A helical minibinder against a USP8 dimerisation domain-containing protein

We start with an 85-residue minibinder whose three helices all touch a helical surface of its target, a USP8 dimerisation domain-containing protein from Glomeromycetes. The structures are models, so read every effect on binding as a prediction rather than a measurement.

The target: MVDHKDIELAQVKVIKTALRKGRKYVNLAKNYGDYLKKLRAEKNPNDYIKTIAVKMFPNKEAYTLRLENYRKRYADNDLCTSLEELYKLYYQIAKEENRESKSIGPAHIY

The starting design: SGESDRAVAEFERGIETLGLLRTRYFDRLSPEQRRQLFNVIRIMRHFAESDEDDPEAVEAANEALPFMAYLHIIAERILAEEAAQ

A model of the two together, with the target as the first chain:
Amino acid sequence: MVDHKDIELAQVKVIKTALRKGRKYVNLAKNYGDYLKKLRAEKNPNDYIKTIAVKMFPNKEAYTLRLENYRKRYADNDLCTSLEELYKLYYQIAKEENRESKSIGPAHIY
Amino acid sequence: SGESDRAVAEFERGIETLGLLRTRYFDRLSPEQRRQLFNVIRIMRHFAESDEDDPEAVEAANEALPFMAYLHIIAERILAEEAAQ
């Protein structure tokens, strides 16, 4: 019950706030539409998410740098925690995909 | 413009699907998808609750968009499965 109301309230407020933000909201919405187009084209939407994760975190150094740059800018807050969890998830996907690429590898199968 | 209106409508539908996934279809999600959903909702809620133009909130929302779009597709598939029954 409490979770249900909190989600509904957050959704209404997101719509209202986004309408107030003008050009920045429109660019966010256009970026969202681009992701949707590419995901709708995939038989397995996980394949596109793997592509994004590998581009974002090609190695551990990229992950560490992005996480530290974010921490410097945002200090300790709830947003920082949620974004760190998303970065960790992206990085875990990228690691698994890179490990599988090396395992299948250039040596044998083409 | 018409392109901007369509993009905004798609984004607003994406926000609505987060609500559907959190309530009606939550039991249809894997543990991993539920974790993605909670984090995306928190980021979008923070974006919504920002009282001023907050570039940090906008940047975080932008970073969450691929997972939000993924969840949108999951919701579309659930709805399509129900319509086929």
């Amino acid at each position: 019950m409490v979770d249900h109301k909190d989600i509904e309230l957050a959704q209404v407020k997101v719509i209202k706030t986004a309408l107030r933000k003008g050009r920045k909201y429109v660019n966010l919405a256009k970026n969202y539409g681009d992701y949707l187009k590419k995901l709708r084209a995939e038989k397995n939407p996980n394949d596109y998410i793997k592509t994004i994760a590998v581009k974002m975190f090609p190695n551990k150094e990229a992950y560490t740098l992005r996480l530290e740059n974010y921490r410097k800018r945002y200090a300790d807050n709830d947003l920082c925690t949620s974004l760190e969890e998303l970065y960790k998830l992206y990085y875990q996907i990228a690691k698994e995909e890179n490990r599988e690429s090396k395992s299948i590898g250039p040596a044998h199968i083409y | 413009s018409g392109e901007s209106d369509r993009a905004v409508a798609e984004f607003e539908r994406g926000i609505e699907t987060l609500g559907l996934l959190r309530t009606r279809y939550f039991d249809r999600l894997s543990p991993e998808q539920r974790r993605q959903l909670f984090n995306v909702i928190r980021i979008m809620r923070h974006f919504a609750e920002s009282d001023e133009d907050d570039p940090e909130a906008v940047e975080a929302a932008n970073e969450a968009l691929p997972f939000m779009a993924y969840l949108h597709i999951i919701a579309e598939r659930i709805l399509a499965e129900e319509a086929a029954q």

Binder helix 3 makes most of the contacts, running from the target's Y74 past L28, Y32 and Y35 to P45. Helix 1 rests against the target's Y25 and A29, and helix 2 against L79, L86 and L89. Each round makes one replacement in the current lead, initially this design.

We begin with A to L at position 48, in helix 2, where alanine just grazes the target's V14. With this replacement, predicted binding stays about as before. Leucine reaches the target's V14 and Y25, but the extra hydrophobic contact apparently adds little, and we keep alanine.

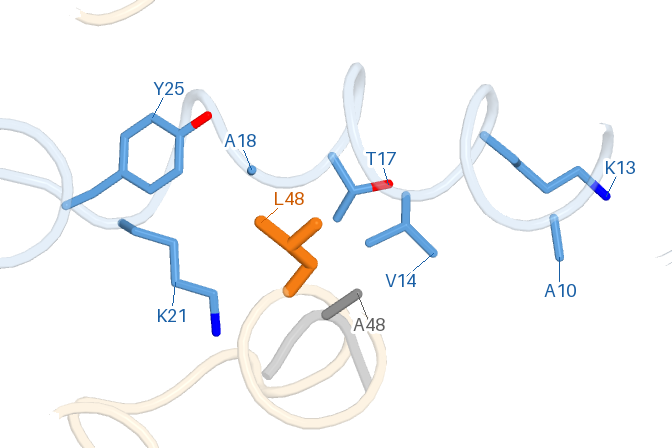
A to L at position 48 near the target's V14 and Y25, with the old side chain gray, the new one orange and target residues blue. In every panel, a dashed line is a polar contact in that particular model; the description keeps to bonds found in a majority of the models.

Next comes H to R at position 72, in helix 3. Histidine hydrogen-bonds to the target's Y32 and leans on Y32 and L36. For the arginine variant, the interface is predicted to bind better, and it becomes the current lead. Arginine keeps the hydrogen bond and the L36 contact, though it sits near the target's like-charged R40. Perhaps its long, flexible chain serves those partners more comfortably.

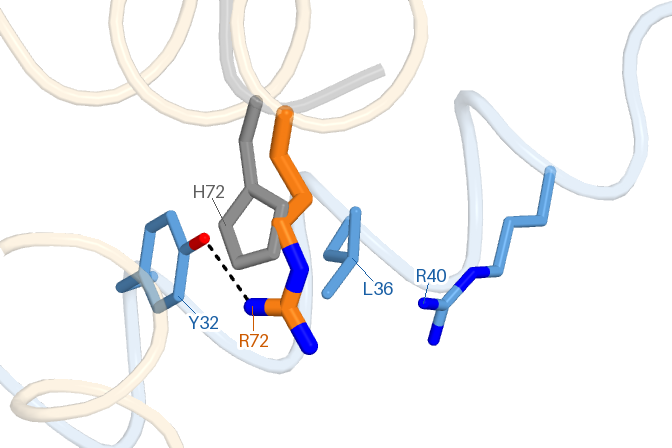
H to R at position 72, with the target's Y32, L36 and R40.

One turn back is M to H at position 68, where methionine lies against the target's Y32. If histidine is introduced, the predicted verdict is improvement, so we carry it forward alongside R72. Histidine touches the same tyrosine, and the binder's P66 picks up the target's Y90. A ring may suit this aromatic neighbour, though the contacts hardly explain the gain.

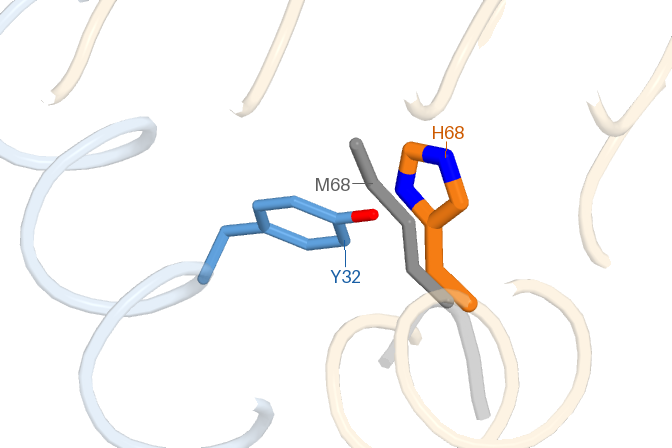
M to H at position 68, beside the target's Y32.

Now take F to Y at position 67. Phenylalanine nestles among the target's I49, L86, L89, Y90 and I93. The computed binding call is essentially unchanged, and the current lead stays. Tyrosine retains only L86 and L89, while binder helix 2 gains contacts with the target's tail, which may offset the loss.

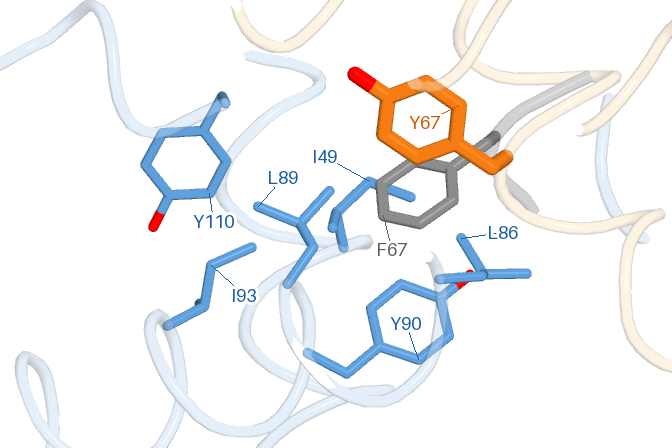
F to Y at position 67, among the target's I49, L86, L89, Y90 and I93.

Next door is P to Y at position 66, where proline meets the target's Y35, I52 and Y90. This replacement renders the modelled binder far less sticky. Tyrosine keeps those partners, reaches M56 and hydrogen-bonds to Y35. More contact need not mean better fit: the large ring probably crowds a site suited to compact proline.

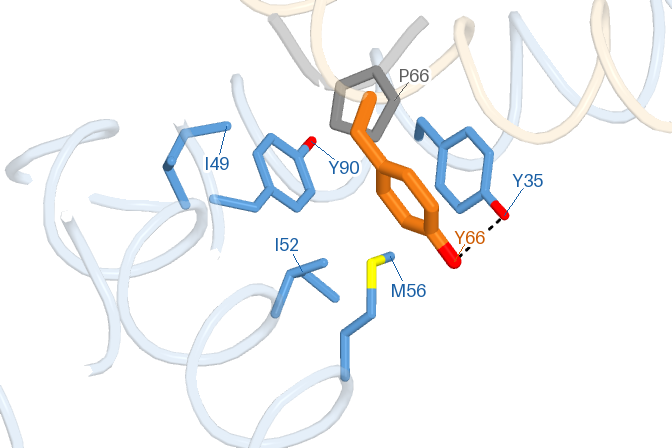
P to Y at position 66, with the target's Y35, I52, M56 and Y90.

Then we have L to F at position 65. Leucine is surrounded by the target's L28, N31, Y32 and Y35. Owing to this replacement, the complex is predicted to weaken greatly. Phenylalanine has the same neighbours, so the likely trouble is shape, with a broad, rigid ring in a leucine-sized space.

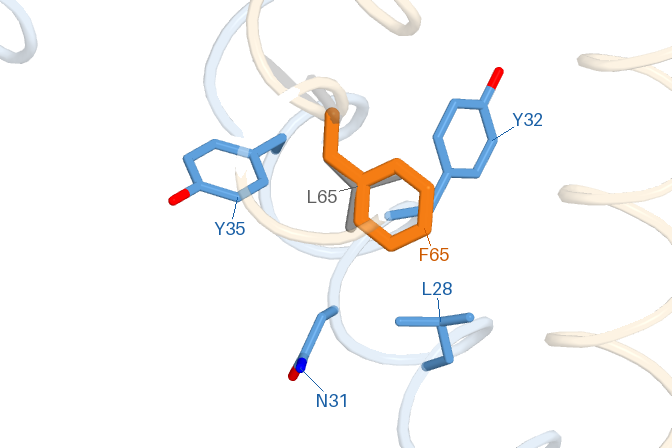
L to F at position 65, amid the target's L28, N31, Y32 and Y35.

Consider A to F at position 69, where alanine faces the target's Y32, Y35 and L36. The phenylalanine variant is expected to bind far worse. The ring extends to L39, but the binder's I73 loses the target's L36. The helices probably approach too closely here to admit much beyond a methyl group.

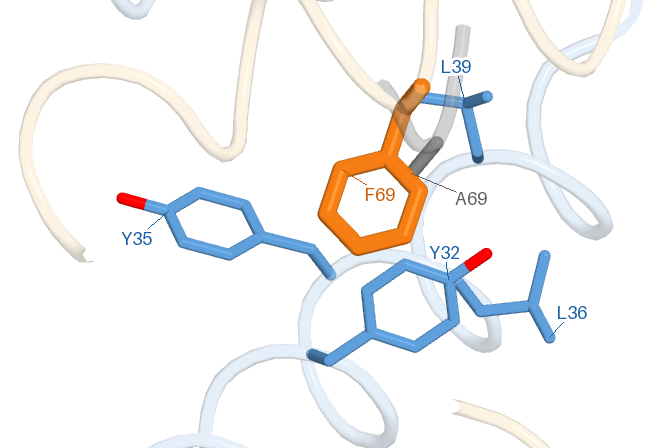
A to F at position 69, facing the target's Y32, Y35, L36 and L39.

We turn to E to L at position 63. Glutamate has a backbone hydrogen bond with the target's Y90 and, in the starting design, also paired with R66. If leucine goes in, the forecast is impaired binding. It keeps the backbone bond and adds hydrophobic contact with the target's M56, L83, Y87 and Y90. Losing a negative charge near that arginine may cost more than this earns.

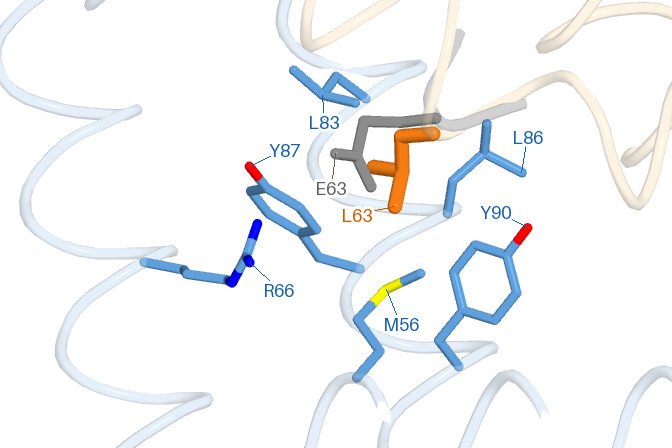
E to L at position 63, near the target's M56, R66, L83, Y87 and Y90.

Early in helix 3 comes P to R at position 55, where proline has no lasting contact with the target. The predicted call is much weaker binding. Arginine finds no steady partner either, so direct contacts offer no explanation. Proline often favors the start of a helix and may help set this one in place.

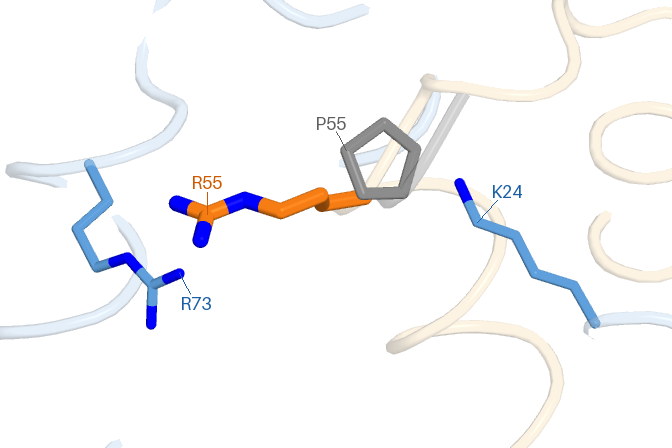
P to R at position 55, with the target's K24 and R73.

Now we try N to I at position 62. Asparagine touches the target's L28 and hydrogen-bonds to N31. The replacement leaves the binder far less sticky in the prediction. No reliable bound arrangement emerges, so we cannot describe new contacts. Isoleucine's side chain cannot form that hydrogen bond, which plausibly helps align the helix.

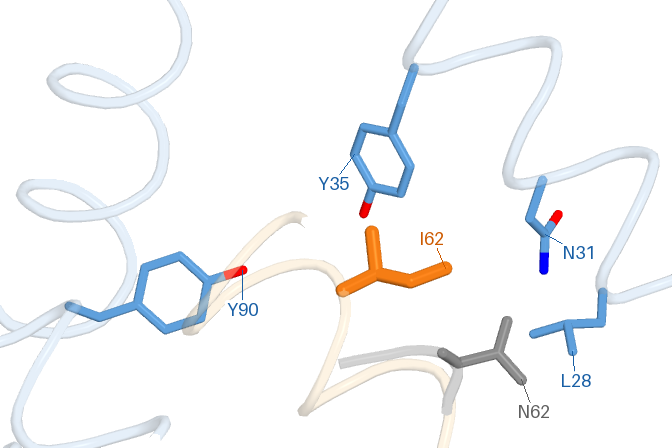
N to I at position 62, with the variant overlaid on the earlier pose near the target's L28 and N31.

We return to the alanine facing the target's Y32, Y35 and L36, with A to I at position 69. Owing to this change, the modelled complex weakens sharply. Like phenylalanine, isoleucine reaches L39, and this time the binder's Y70 loses the target's P45. Aromatic or aliphatic, extra bulk seems not to fit.

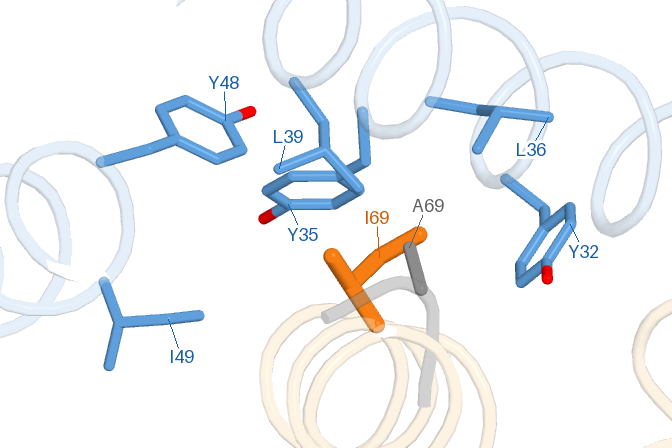
A to I at position 69, with the target's Y32, Y35, L36 and L39.

Over in helix 1 is E to M at position 16, where glutamate makes no persistent target contact. For this variant, the interface is predicted to bind worse. Methionine finds no stable partner either, and although contacts shift elsewhere, they give no clear cause.

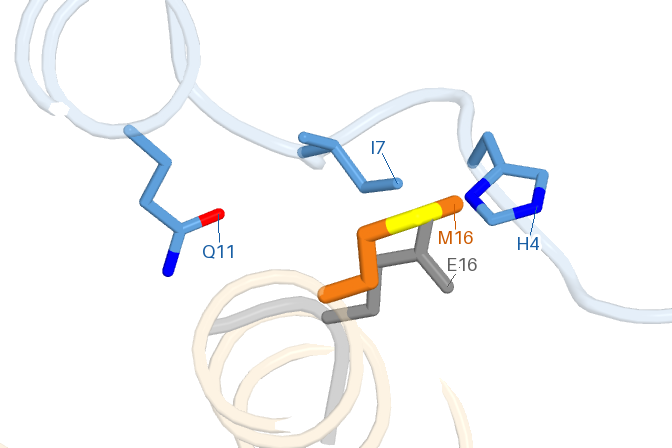
E to M at position 16, with the target's H4, I7 and Q11.

Next is Y to F at position 70. Tyrosine lies against the target's P45, N46 and I49 and hydrogen-bonds to N46. If its hydroxyl is removed, we expect binding to suffer. Phenylalanine keeps those neighbours and adds L39 and Y110, but the hydrogen bond is gone, which suggests that this polar link matters.

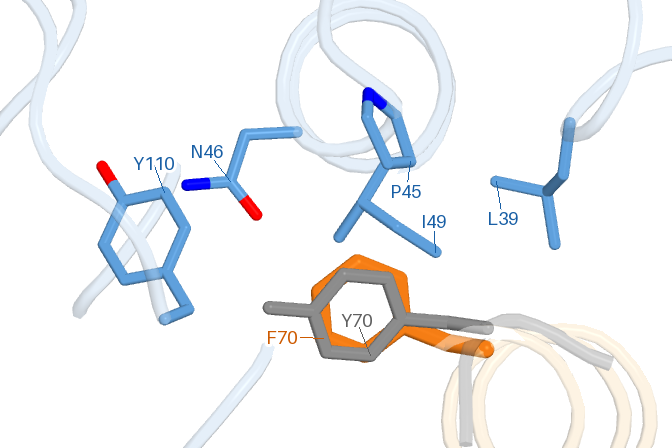
Y to F at position 70, among the target's L39, P45, N46, I49 and Y110.

With E to M at position 63, we revisit the glutamate linked by a backbone hydrogen bond to the target's Y90. The computed call is weakened binding. Methionine preserves that bond and touches the target's M56 and Y87, while the binder's E59 loses its salt bridge to the target's R73. As with leucine, hydrophobic contact seems a poor trade for the charge.

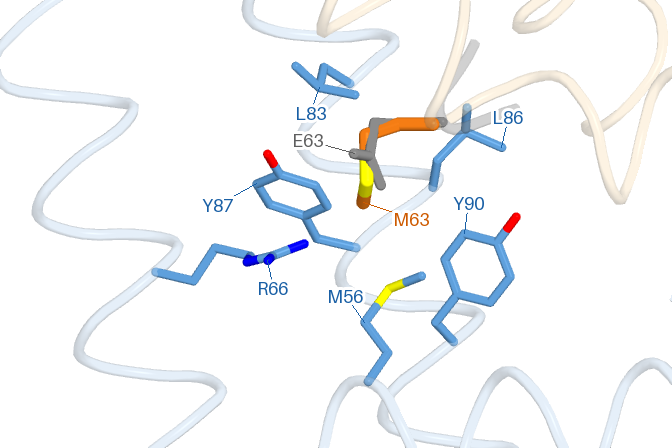
E to M at position 63, near the target's M56, R66, Y87 and Y90.

Now comes R to D at position 72. Arginine hydrogen-bonds to the target's Y32 and touches L36, close to R40. Reversing the charge makes the binder less sticky in the model. Aspartate still engages Y32 and L36 but forms no salt bridge with R40. Since arginine outperforms both aspartate and histidine, reach may matter more here than charge.

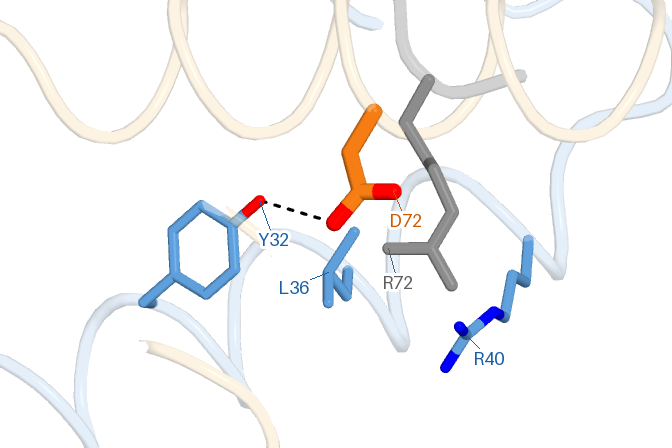
R to D at position 72, with the target's Y32, L36 and R40.

In the loop before helix 3 we try D to Y at position 51, where aspartate has no regular target partner. With tyrosine there, the complex is predicted to weaken severely. The ring gains no steady contact, and the binder shifts on the target. Aspartate may help shape the loop that positions the helices.

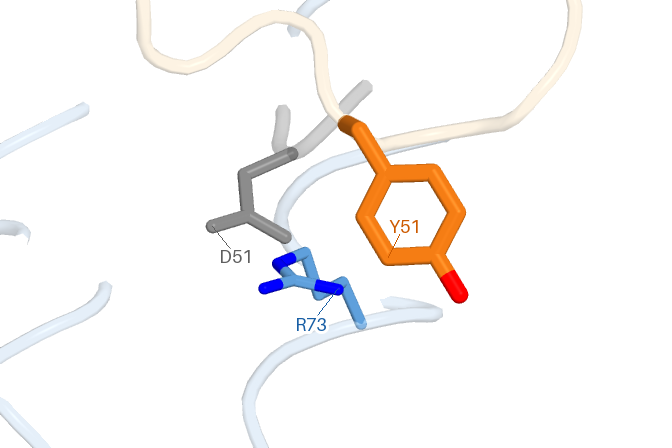
D to Y at position 51, with the old binder overlaid on the new pose and the target's R73 shown.

Back in helix 2 is A to V at position 48, where alanine has no consistent target contact in the current lead. The valine variant is predicted to bind worse. It touches the target's I15, A18 and Y25, while the binder's N39 loses the target's S82, L86 and L89. Valine branches close to the backbone and suits helices poorly, perhaps explaining why leucine is tolerated in the starting design and valine is not here.

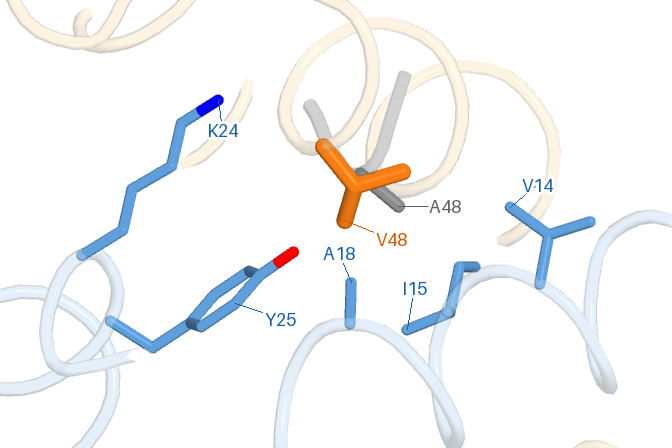
A to V at position 48, with the old binder overlaid on the new pose near the target's I15, A18 and Y25.

Then there is A to F at position 61, where alanine touches the target's L28. If phenylalanine is introduced, the predicted verdict is no real change, so alanine stays. The ring also meets L28, and a few contacts appear elsewhere. There seems to be room here, but little reward for filling it.

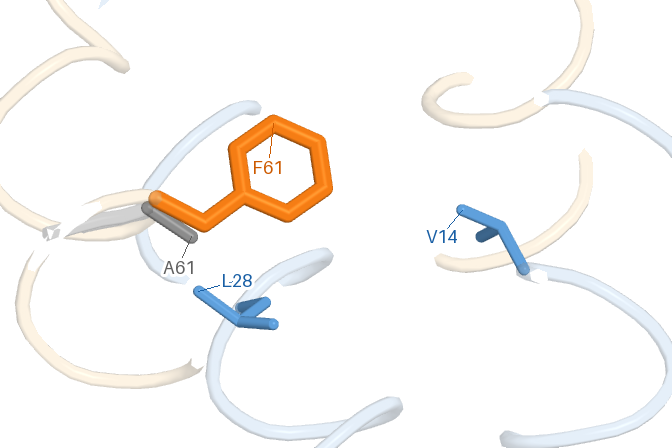
A to F at position 61, with the target's V14 and L28.

We also try E to A at position 16, the glutamate without a steady target partner. The computed call is weaker binding. Alanine only brushes the target's Q11. Since methionine also fares worse, the charge may help indirectly, though the contacts do not show how.

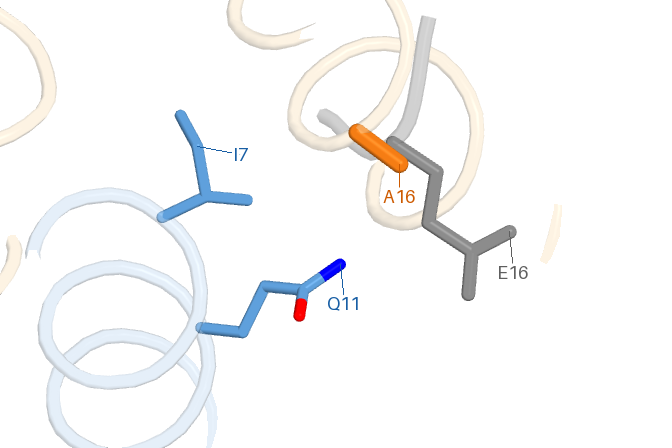
E to A at position 16, with the target's I7 and Q11.

The best design overall carries H to R at position 72 and M to H at position 68. It is predicted to bind far better than the starting design, with a confidently modelled interface.

Its sequence: SGESDRAVAEFERGIETLGLLRTRYFDRLSPEQRRQLFNVIRIMRHFAESDEDDPEAVEAANEALPFHAYLRIIAERILAEEAAQ

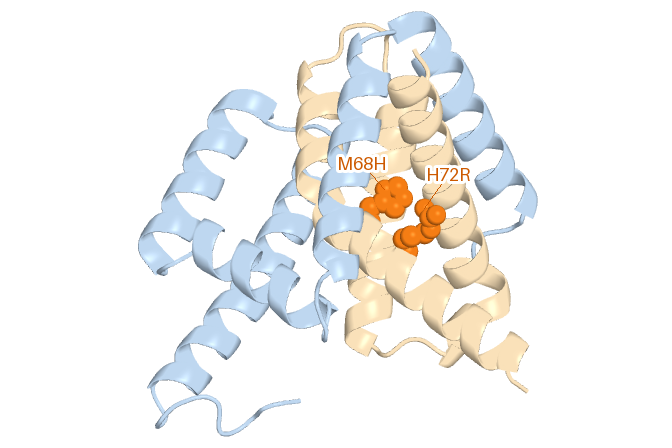
The whole final complex, with the target pale blue, the binder pale orange and the changed side chains, H68 and R72, as orange spheres.

So what does this target want? The predictions favor a closely fitted helix 3, with leucine at binder position 65, proline at 66 and alanine at 69 against the surface around the target's Y35. They favor an aromatic ring at 67, and hydrogen bonds from the binder's N62 and Y70 to the target's N31 and N46. Beside the target's Y32, they prefer histidine at 68 and arginine at 72. The binder's F11, N39, I43 and I73, and the salt bridges from R42, D53, E59 and E76, also support the modelled interface, though none is varied here.

The predictions argue against added bulk at binder positions 65, 66 and 69, valine at 48, and hydrophobic side chains at 62 or 63. They also favor keeping the binder's E16, D51 and P55, which seem to matter without steadily touching the target.